# Reviewing side-chain swaps in a minibinder for a bacterial acyl-CoA thioesterase

The target was a bacterial acyl-CoA thioesterase, an enzyme that hydrolyzes acyl-CoA thioesters. Its binding site comprised an exposed β-strand edge, neighboring loops and part of a helix.

Target sequence: MSDSFVRDYAVRFGEIDHAGVMYYPKFFDRMHRAFEDFWAEALGRDYHQILDVEGIGFPLVDIHSSFKKPYRFGDTIRVTINVERMGSRSIAFRYRLGAPEEDGARAEATLIVSVIDMKTFTPRALPDDYRATLERYQLEAE

Starting 80-residue minibinder: GIMPRMEFKPGNELDLHLQFRVFKPESTFDVRLNGELVDSRTYREKGPAFLDVTVTLPRPENTLIFEIDGQRLRIRFDRQ

This is the structural model for those sequences.
Amino acid sequence: MSDSFVRDYAVRFGEIDHAGVMYYPKFFDRMHRAFEDFWAEALGRDYHQILDVEGIGFPLVDIHSSFKKPYRFGDTIRVTINVERMGSRSIAFRYRLGAPEEDGARAEATLIVSVIDMKTFTPRALPDDYRATLERYQLEAE
Amino acid sequence: GIMPRMEFKPGNELDLHLQFRVFKPESTFDVRLNGELVDSRTYREKGPAFLDVTVTLPRPENTLIFEIDGQRLRIRFDRQ
């Protein structure tokens, strides 16, 4: 059984379009914030420490997202992150955006990142502690 | 890598702000929507760069491909 990383975020008034809903662009912002929170909580590493000090980057290679239902002001966004799969120098993350009292997702995404050395911009392997952390969140094959 | 920020607007428009690094002088950044080239810009110097572009989404399901000097990003998305 794998762990899931879960974080709740409030919908802020400034994130609402003039139809009264939080729409697709804000989903990507939430996914990025949750990504930073994931590393900080699961590994104890600030995202800026990873990039600027350790020199490890995670550029996006592919995003596949599906948006089904918007959020409104006053809603809570529940972001769930798992690892769908790991390569030697790449990671596929699975995101689900739901709500505390709902079983289904309002949006889902798979984000594939490459792992690079920020000094050379070439592929590199994850350090062992990063890999061990990600393995805790890896989804089991069905 | 290419870092996208996307803003969906009324009228099926999508604003894109793309941040990236140019690794080779005279590199061309291509934007493709559903297989068709919709923007292309040449960057003469190496270093940090950006591109702002607005595209009109012809359908609920779309594929965007961004490419410059060996860097490639694919974004596929479905709207209800």
């Amino acid at each position: 059984m794998s762990d899931s990383f879960v974080r709740d975020y409030a919908v802020r008034f400034g994130e609402i379009d003039h139809a009264g809903v939080m729409y697709y662009p804000k989903f990507f912002d939430r996914m990025h914030r949750a990504f930073e929170d994931f590393w900080a909580e699961a590994l104890g590493r600030d995202y800026h420490q990873i990039l600027d000090v350790e020199g490890i980057g995670f550029p996006l290679v592919d995003i596949h997202s599906s948006f089904k239902k918007p959020y409104r002001f006053g809603d809570t966004i529940r972001v769930t992150i798992n690892v769908e799969r790991m390569g030697s120098r790449s990671i596929a993350f699975r995101y689900r955006l739901g709500a505390p009292e709902e079983d289904g997702a309002r949006a889902e995404a798979t984000l594939i990142v490459s792992v690079i050395d920020m000094k050379t911009f070439t592929p590199r392997a994850l350090p062992d502690d990063y890999r061990a952390t990600l393995e805790r969140y890896q989804l089991e094959a069905e | 890598g290419i870092m996208p920020r996307m803003e969906f607007k009324p009228g099926n428009e999508l604003d894109l702000h793309l941040q990236f690094r140019v690794f080779k002088p005279e590199s061309t950044f291509d934007v493709r929507l559903n297989g068709e080239l919709v923007d292309s810009r040449t960057y003469r110097e190496k270093g940090p760069a950006f591109l702002d572009v607005t595209v009109t989404l012809p359908r609920p399901e779309n594929t965007l491909i961004f490419e410059i000097d060996g860097q490639r990003l694919r974004i596929r998305f479905d709207r209800q």

All structures and binding effects described here were computed, not measured.

In the starting model, the binder's last strand paired with the target's V61–F67 stretch through backbone hydrogen bonds. Its first strand lay against target Y24, P25, F28 and L60, while binder R21 and F23 met target F121. Each variant was built from and compared with the best design so far, called the working design.

## R21->N and F77->Y

Binder R21, on the second strand, rested against target F121, and F77, on the last strand, against target F67. Swapping them for asparagine and tyrosine was predicted to be harmful. Y77 still met F67, but N21 had no stable partner, and binder R79 left target Y24. Those losses may explain the result, though neither swap was isolated.

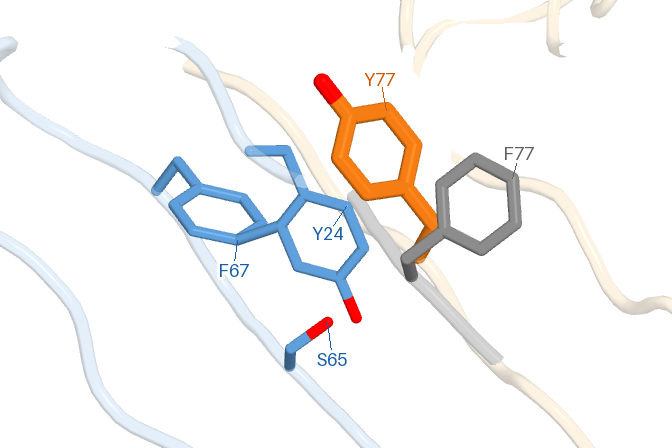
F77->Y beside target Y24, S65 and F67, with the old side chain in gray, the new one in orange and target residues in blue. Dashes in these pictures mark polar contacts in a single prediction; the description keeps to bonds found in a majority of the models.

## I2->Q, R74->M and R79->K

Binder I2 grazed target L60, R74 formed a salt bridge with target D62, and R79 leaned on target Y24. The variant replacing all three was predicted to bind more weakly. M74 kept the strand pairing without the salt bridge, K79 hydrogen-bonded to target Y23, and binder I75 lost target I63. New packing by binder M3 on target F28, M31 and H32 apparently could not compensate.

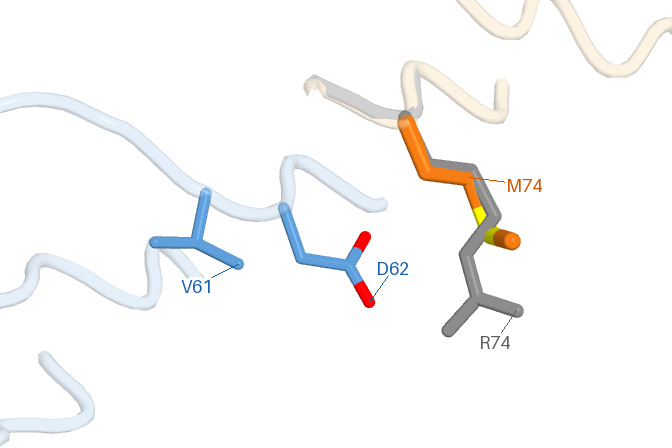
R74->M beside target V61 and D62.

## P4->A and E7->Y

On the binder's first strand, P4 touched target L60 and E7 touched target P25. The calculation strongly disfavored this pair of swaps. Y7 stayed against P25, whereas A4 made no lasting contact. Losing proline's packing and backbone rigidity was a plausible cause, although the tyrosine may have contributed.

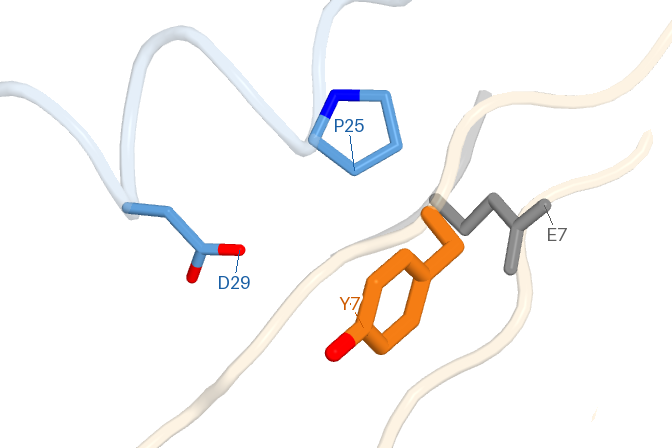
E7->Y with target P25 and D29.

## P4->F and R76->T

Binder P4 sat against target L60, while R76 paired with the target strand and both packed against and hydrogen-bonded to target H64. The predicted effect of replacing them was strongly negative. The binder could not be placed reliably, so no contacts were available to explain why.

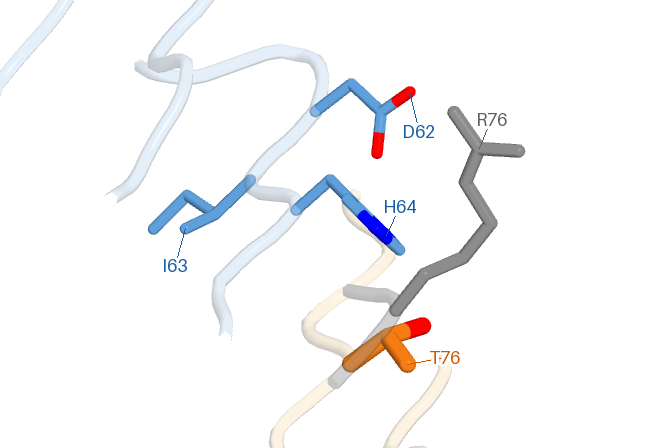
R76->T with target D62, I63 and H64.

## P10->S, R74->N and R79->A

Binder P10, in a loop, had no regular target contact; R74 bridged to target D62, and R79 met target Y24. Together these swaps were computed to be highly unfavorable. The pose shifted, N74 retained only backbone bonds, A79 merely brushed target F67, and S10 remained unengaged. Shortening both arginines probably removed support from the paired strand.

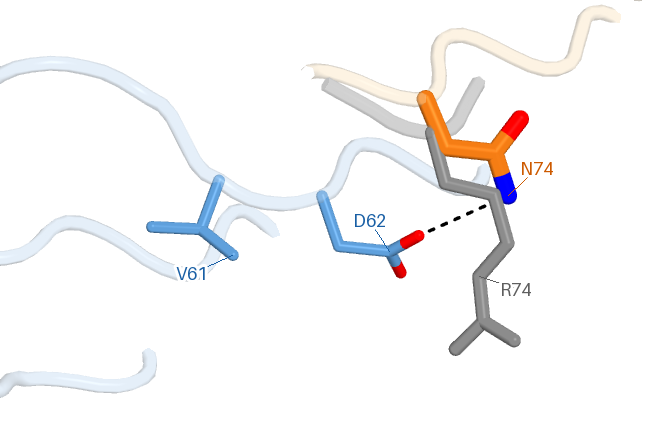
R74->N near target V61 and D62.

## R21->M

This lone swap replaced the binder arginine lying against target F121. It was disfavored by the calculation. Methionine still touched F121, and contacts appeared elsewhere, including binder M3 with target P59 and binder F8 with target F28. The contacts did not explain the decline.

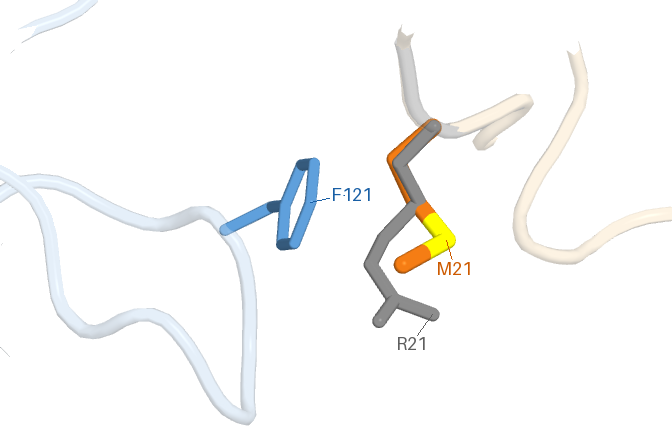
R21->M beside target F121, with the old binder laid onto the new pose.

## L73->V and R76->Y

On the binder's last strand, L73 covered target L60 and V61, and R76 engaged target H64. Weaker binding was predicted after these swaps. The shorter V73 reached only L60. Y76 preserved strand pairing and H64 packing and added a backbone hydrogen bond to target S65, but lost the hydrogen bond to H64. Either loss could have mattered.

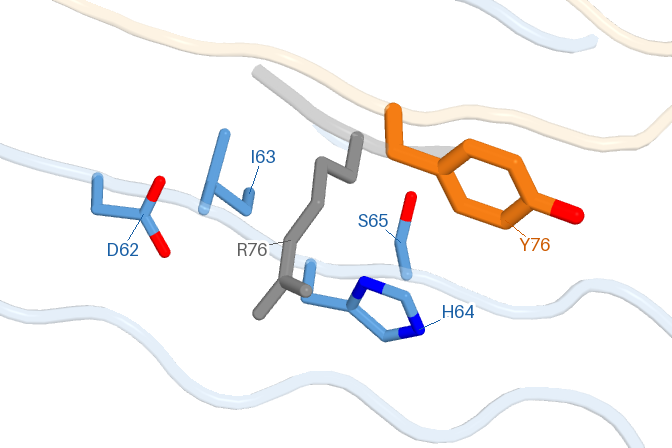
R76->Y along target D62, I63, H64 and S65.

## E7->W, R21->Y and R74->K

Binder E7, R21 and R74 contacted target P25, F121 and D62, respectively. The combined swaps had a negative predicted effect. W7 retained P25, Y21 lost F121, and K74 touched D62 without forming a salt bridge. This suggested that positive charge alone might not replace arginine's reach and geometry, although the other swaps clouded the comparison.

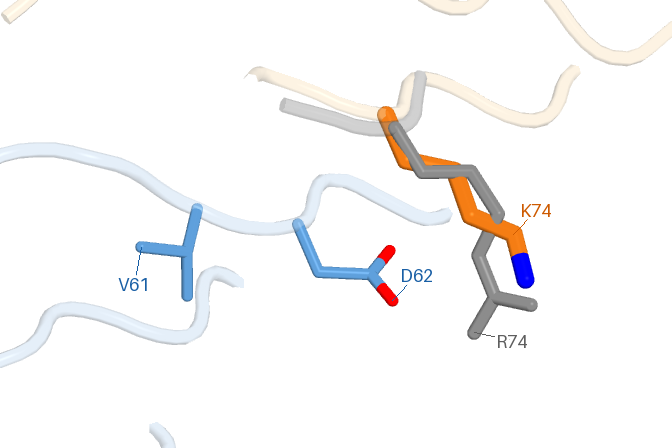
R74->K next to target V61 and D62.

## E7->M, R74->Y and F77->L

Binder E7 lay on target P25, R74 paired with the charge of target D62, and F77 met target F67. This variant was predicted to bind much more weakly. M7 kept its contact, but Y74 could not supply the salt bridge, L77 only skimmed target S65 and F67, and binder R79 lost target Y24. The missing charge pair and looser packing were both possible causes.

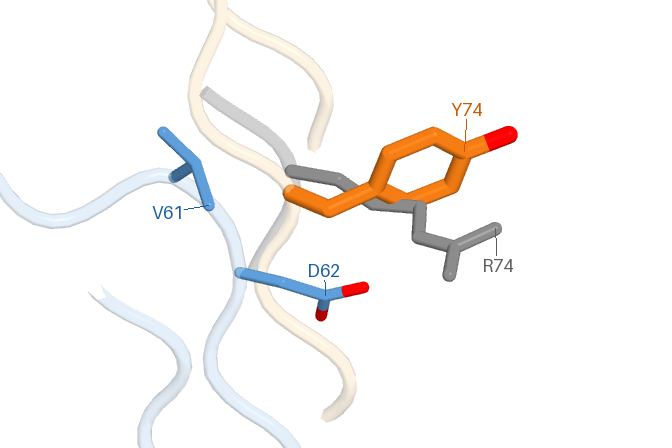
R74->Y with target V61 and D62.

## R79->Y

Near the binder's end, R79 rested on target Y24. Tyrosine here was predicted to be harmless, with no clear gain. It touched both Y24 and target F67, so broader contact did not automatically help. The starting sequence remained the working design.

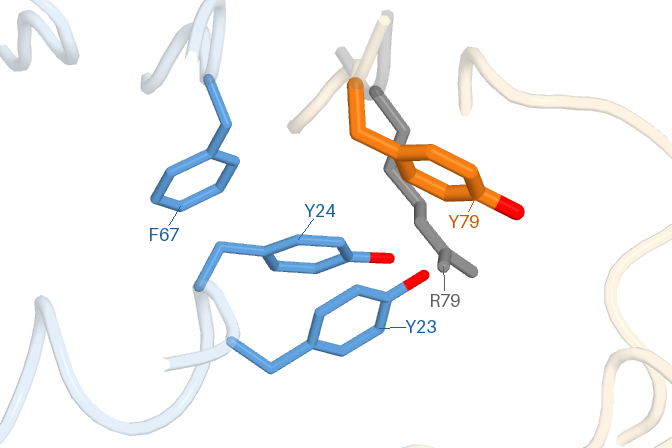
R79->Y among target Y23, Y24 and F67.

## R21->Y and D78->E

Binder R21 touched target F121, while D78 made backbone hydrogen bonds with target S65 and F67. The calculation favored the two swaps, and this variant became the working design. E78 preserved those bonds and added packing against target S66, whereas Y21 had no settled contact. Glutamate's extra reach offered a possible explanation, but it was not tested alone.

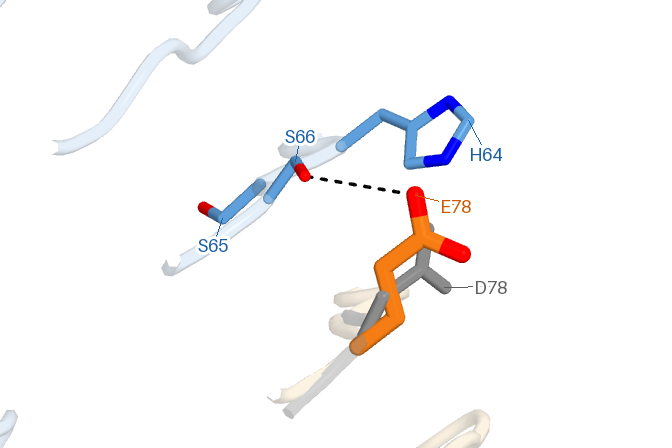
D78->E beside target H64, S65 and S66.

## M3->F, H17->R and P48->M

Binder M3, on the first strand, only brushed target H32; H17 and P48, on the second and fifth strands, had no consistent target partners. With all three swapped, the binder was predicted to bind more tightly, and the swaps were carried forward.

F3 nestled against target P59, I116 and M118, and M48 joined binder Y21 on target F121. R17 stayed unengaged. Binder I2 also gained backbone pairing with target L60, and binder F77 reached target F28. Wider coverage of hydrophobic surface probably helped, though no single swap could be credited.

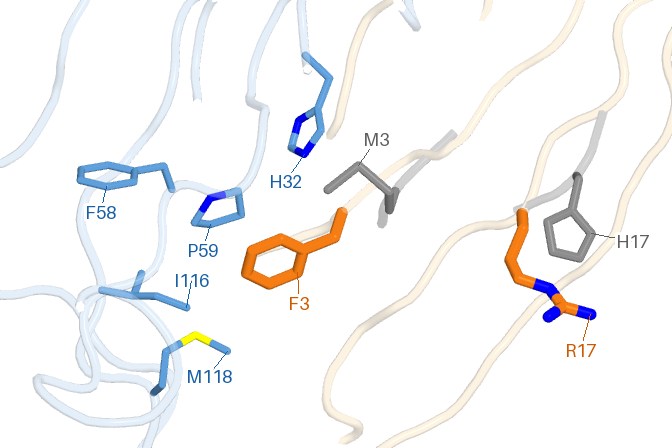
M3->F and H17->R, with target H32, F58, P59, I116 and M118.

## F77->L

Binder F77 now lay against target F28 and F67. Leucine alone was predicted to be helpful and entered the working design. It kept both contacts, perhaps fitting between the aromatic rings more comfortably. The same swap had accompanied E7->M and R74->Y in a strongly disfavored variant, where those companions or the earlier background may have determined the outcome.

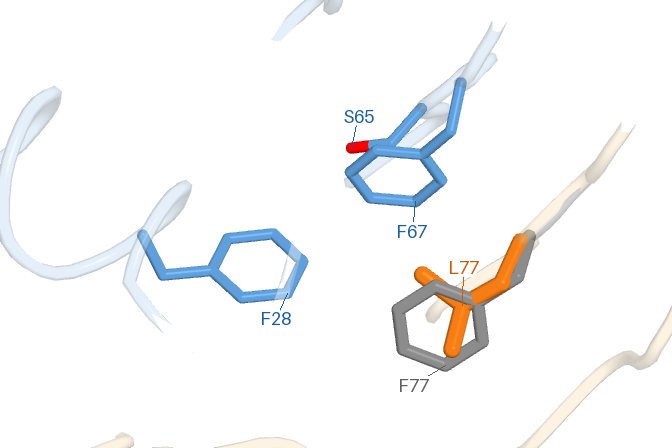
F77->L with target F28, S65 and F67.

## F23->Y

Binder F23 packed from a loop onto target F121. Adding a hydroxyl was computed to be unfavorable. Y23 retained the packing and hydrogen-bonded to the F121 backbone, so the contacts offered no obvious cause. Stripping water from the hydroxyl may have cost more than the bond returned.

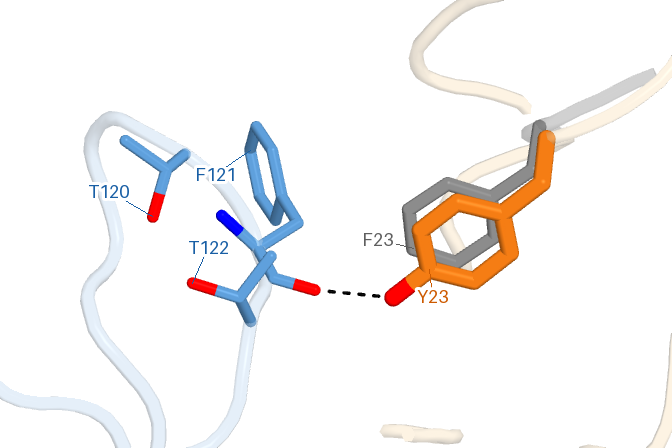
F23->Y near target T120, F121 and T122.

## R74->A and R76->W

Both binder arginines paired with the target strand, their side chains meeting target D62 and H64, respectively. Replacing them was predicted to be very harmful. No dependable binding pose emerged. Alanine could not form the salt bridge and tryptophan may have crowded the strand, but this remained conjecture.

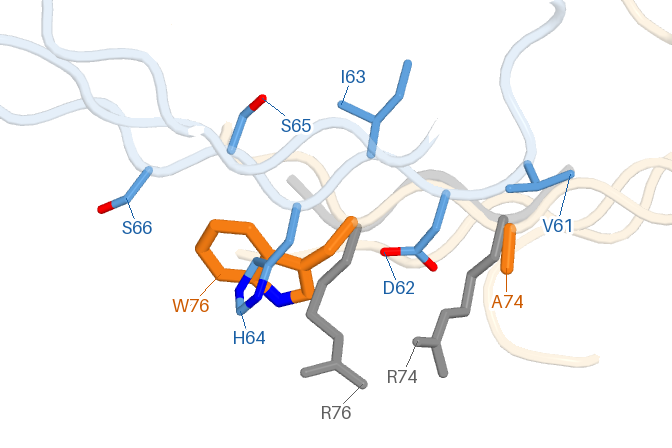
R76->W and R74->A along target V61 through S66, with the variant laid onto the earlier design's pose.

## I75->S

Binder I75 sat against target I63 in the middle of the paired strands. Serine had a large negative predicted effect, leaving the binder's placement uncertain. Because the swap stood alone, it suggested that hydrophobic bulk here supported the interface, the binder's own fold, or both.

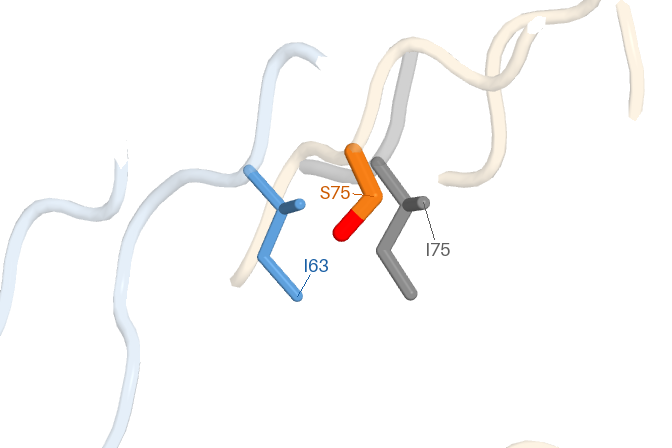
I75->S beside target I63, with the variant laid onto the earlier design's pose.

## M6->W, R74->F and Q80->I

Binder M6 touched target F28, R74 bridged to target D62, and Q80 met target F67 and K68. Much weaker binding was predicted for this combination. W6 additionally reached target I63 and I80 preserved the terminal contacts, but F74 lacked the salt bridge. Binder E7 also lost a salt bridge it had acquired with target K26, and binder F8 moved from target Y24 and F28 toward K26 and D29. The bulky tryptophan may have disturbed the first strand, compounding the loss of arginine.

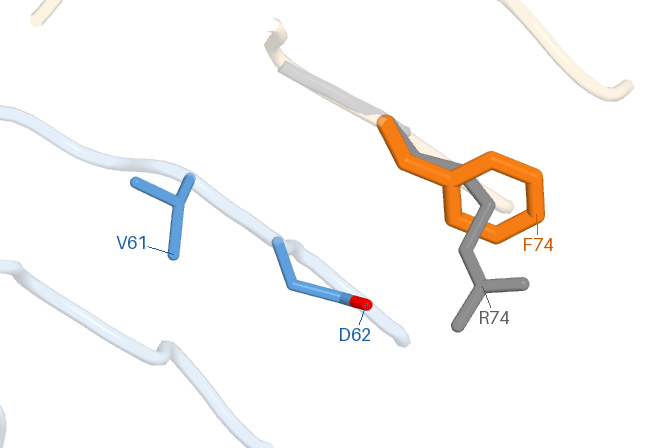
R74->F beside target V61 and D62.

## Q80->E

The binder's terminal Q80 bonded to the backbone of target F67 and leaned on target K68. Glutamate was computed to be essentially neutral and was not kept. It made the same contacts without a salt bridge to K68, consistent with a position acting largely through its backbone.

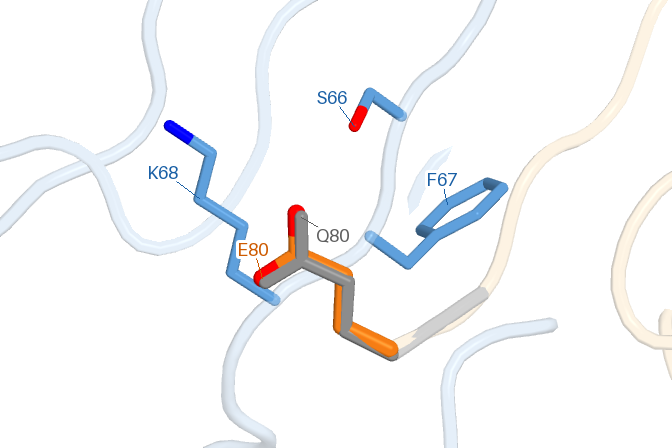
Q80->E with target S66, F67 and K68.

## The final design

The best design combined M3->F, H17->R, R21->Y, P48->M, F77->L and D78->E. It was predicted to bind far more tightly than the start, with a confidently modelled interface.

Final sequence: GIFPRMEFKPGNELDLRLQFYVFKPESTFDVRLNGELVDSRTYREKGMAFLDVTVTLPRPENTLIFEIDGQRLRIRLERQ

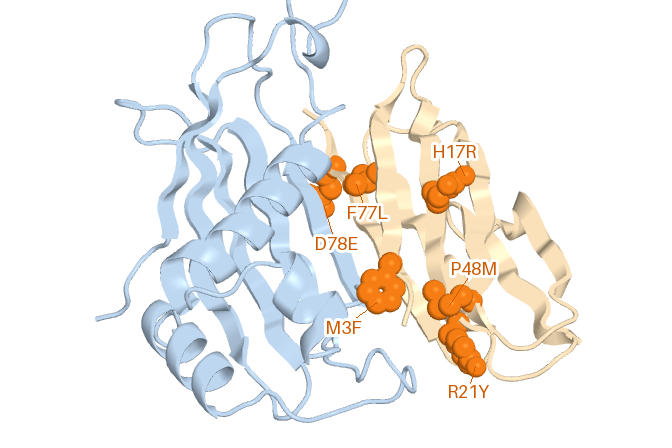
The whole final complex, with the target in pale blue, the binder in pale orange and side chains that differ from the start as orange spheres.

## What the predictions favored against this target

The favored interface centered on strand pairing, with binder positions 74, 76, 78 and 80 bonding to the backbone of target V61, I63, S65 and F67. Arginine appeared best at 74, opposite target D62, and at 76, against target H64. Every variant replacing either was disfavored, although all carried other swaps. Glutamate at 78 reached target H64 and S66 in the final model.

Around that strand, the predictions favored hydrophobic side chains: binder L73 on target L60 and V61, I75 on target I63, and leucine over phenylalanine at 77, against target F28 and F67. Binder F3 covered target F58, P59, I116 and M118, while binder P4, M6 and F8 covered target L60, F28 and the Y24 loop. Binder Y21, F23 and M48 gathered around target F121.

The calculations argued against serine at binder position 75, tyrosine at 23 and methionine at 21, and, less directly, against replacing P4 or either strand arginine. Binder positions 79 and 80 tolerated the single swaps tried. Extra contacts alone did not reliably improve predicted binding; the favored variants kept the strand pairing and the salt bridge to target D62 while adjusting the packing around them.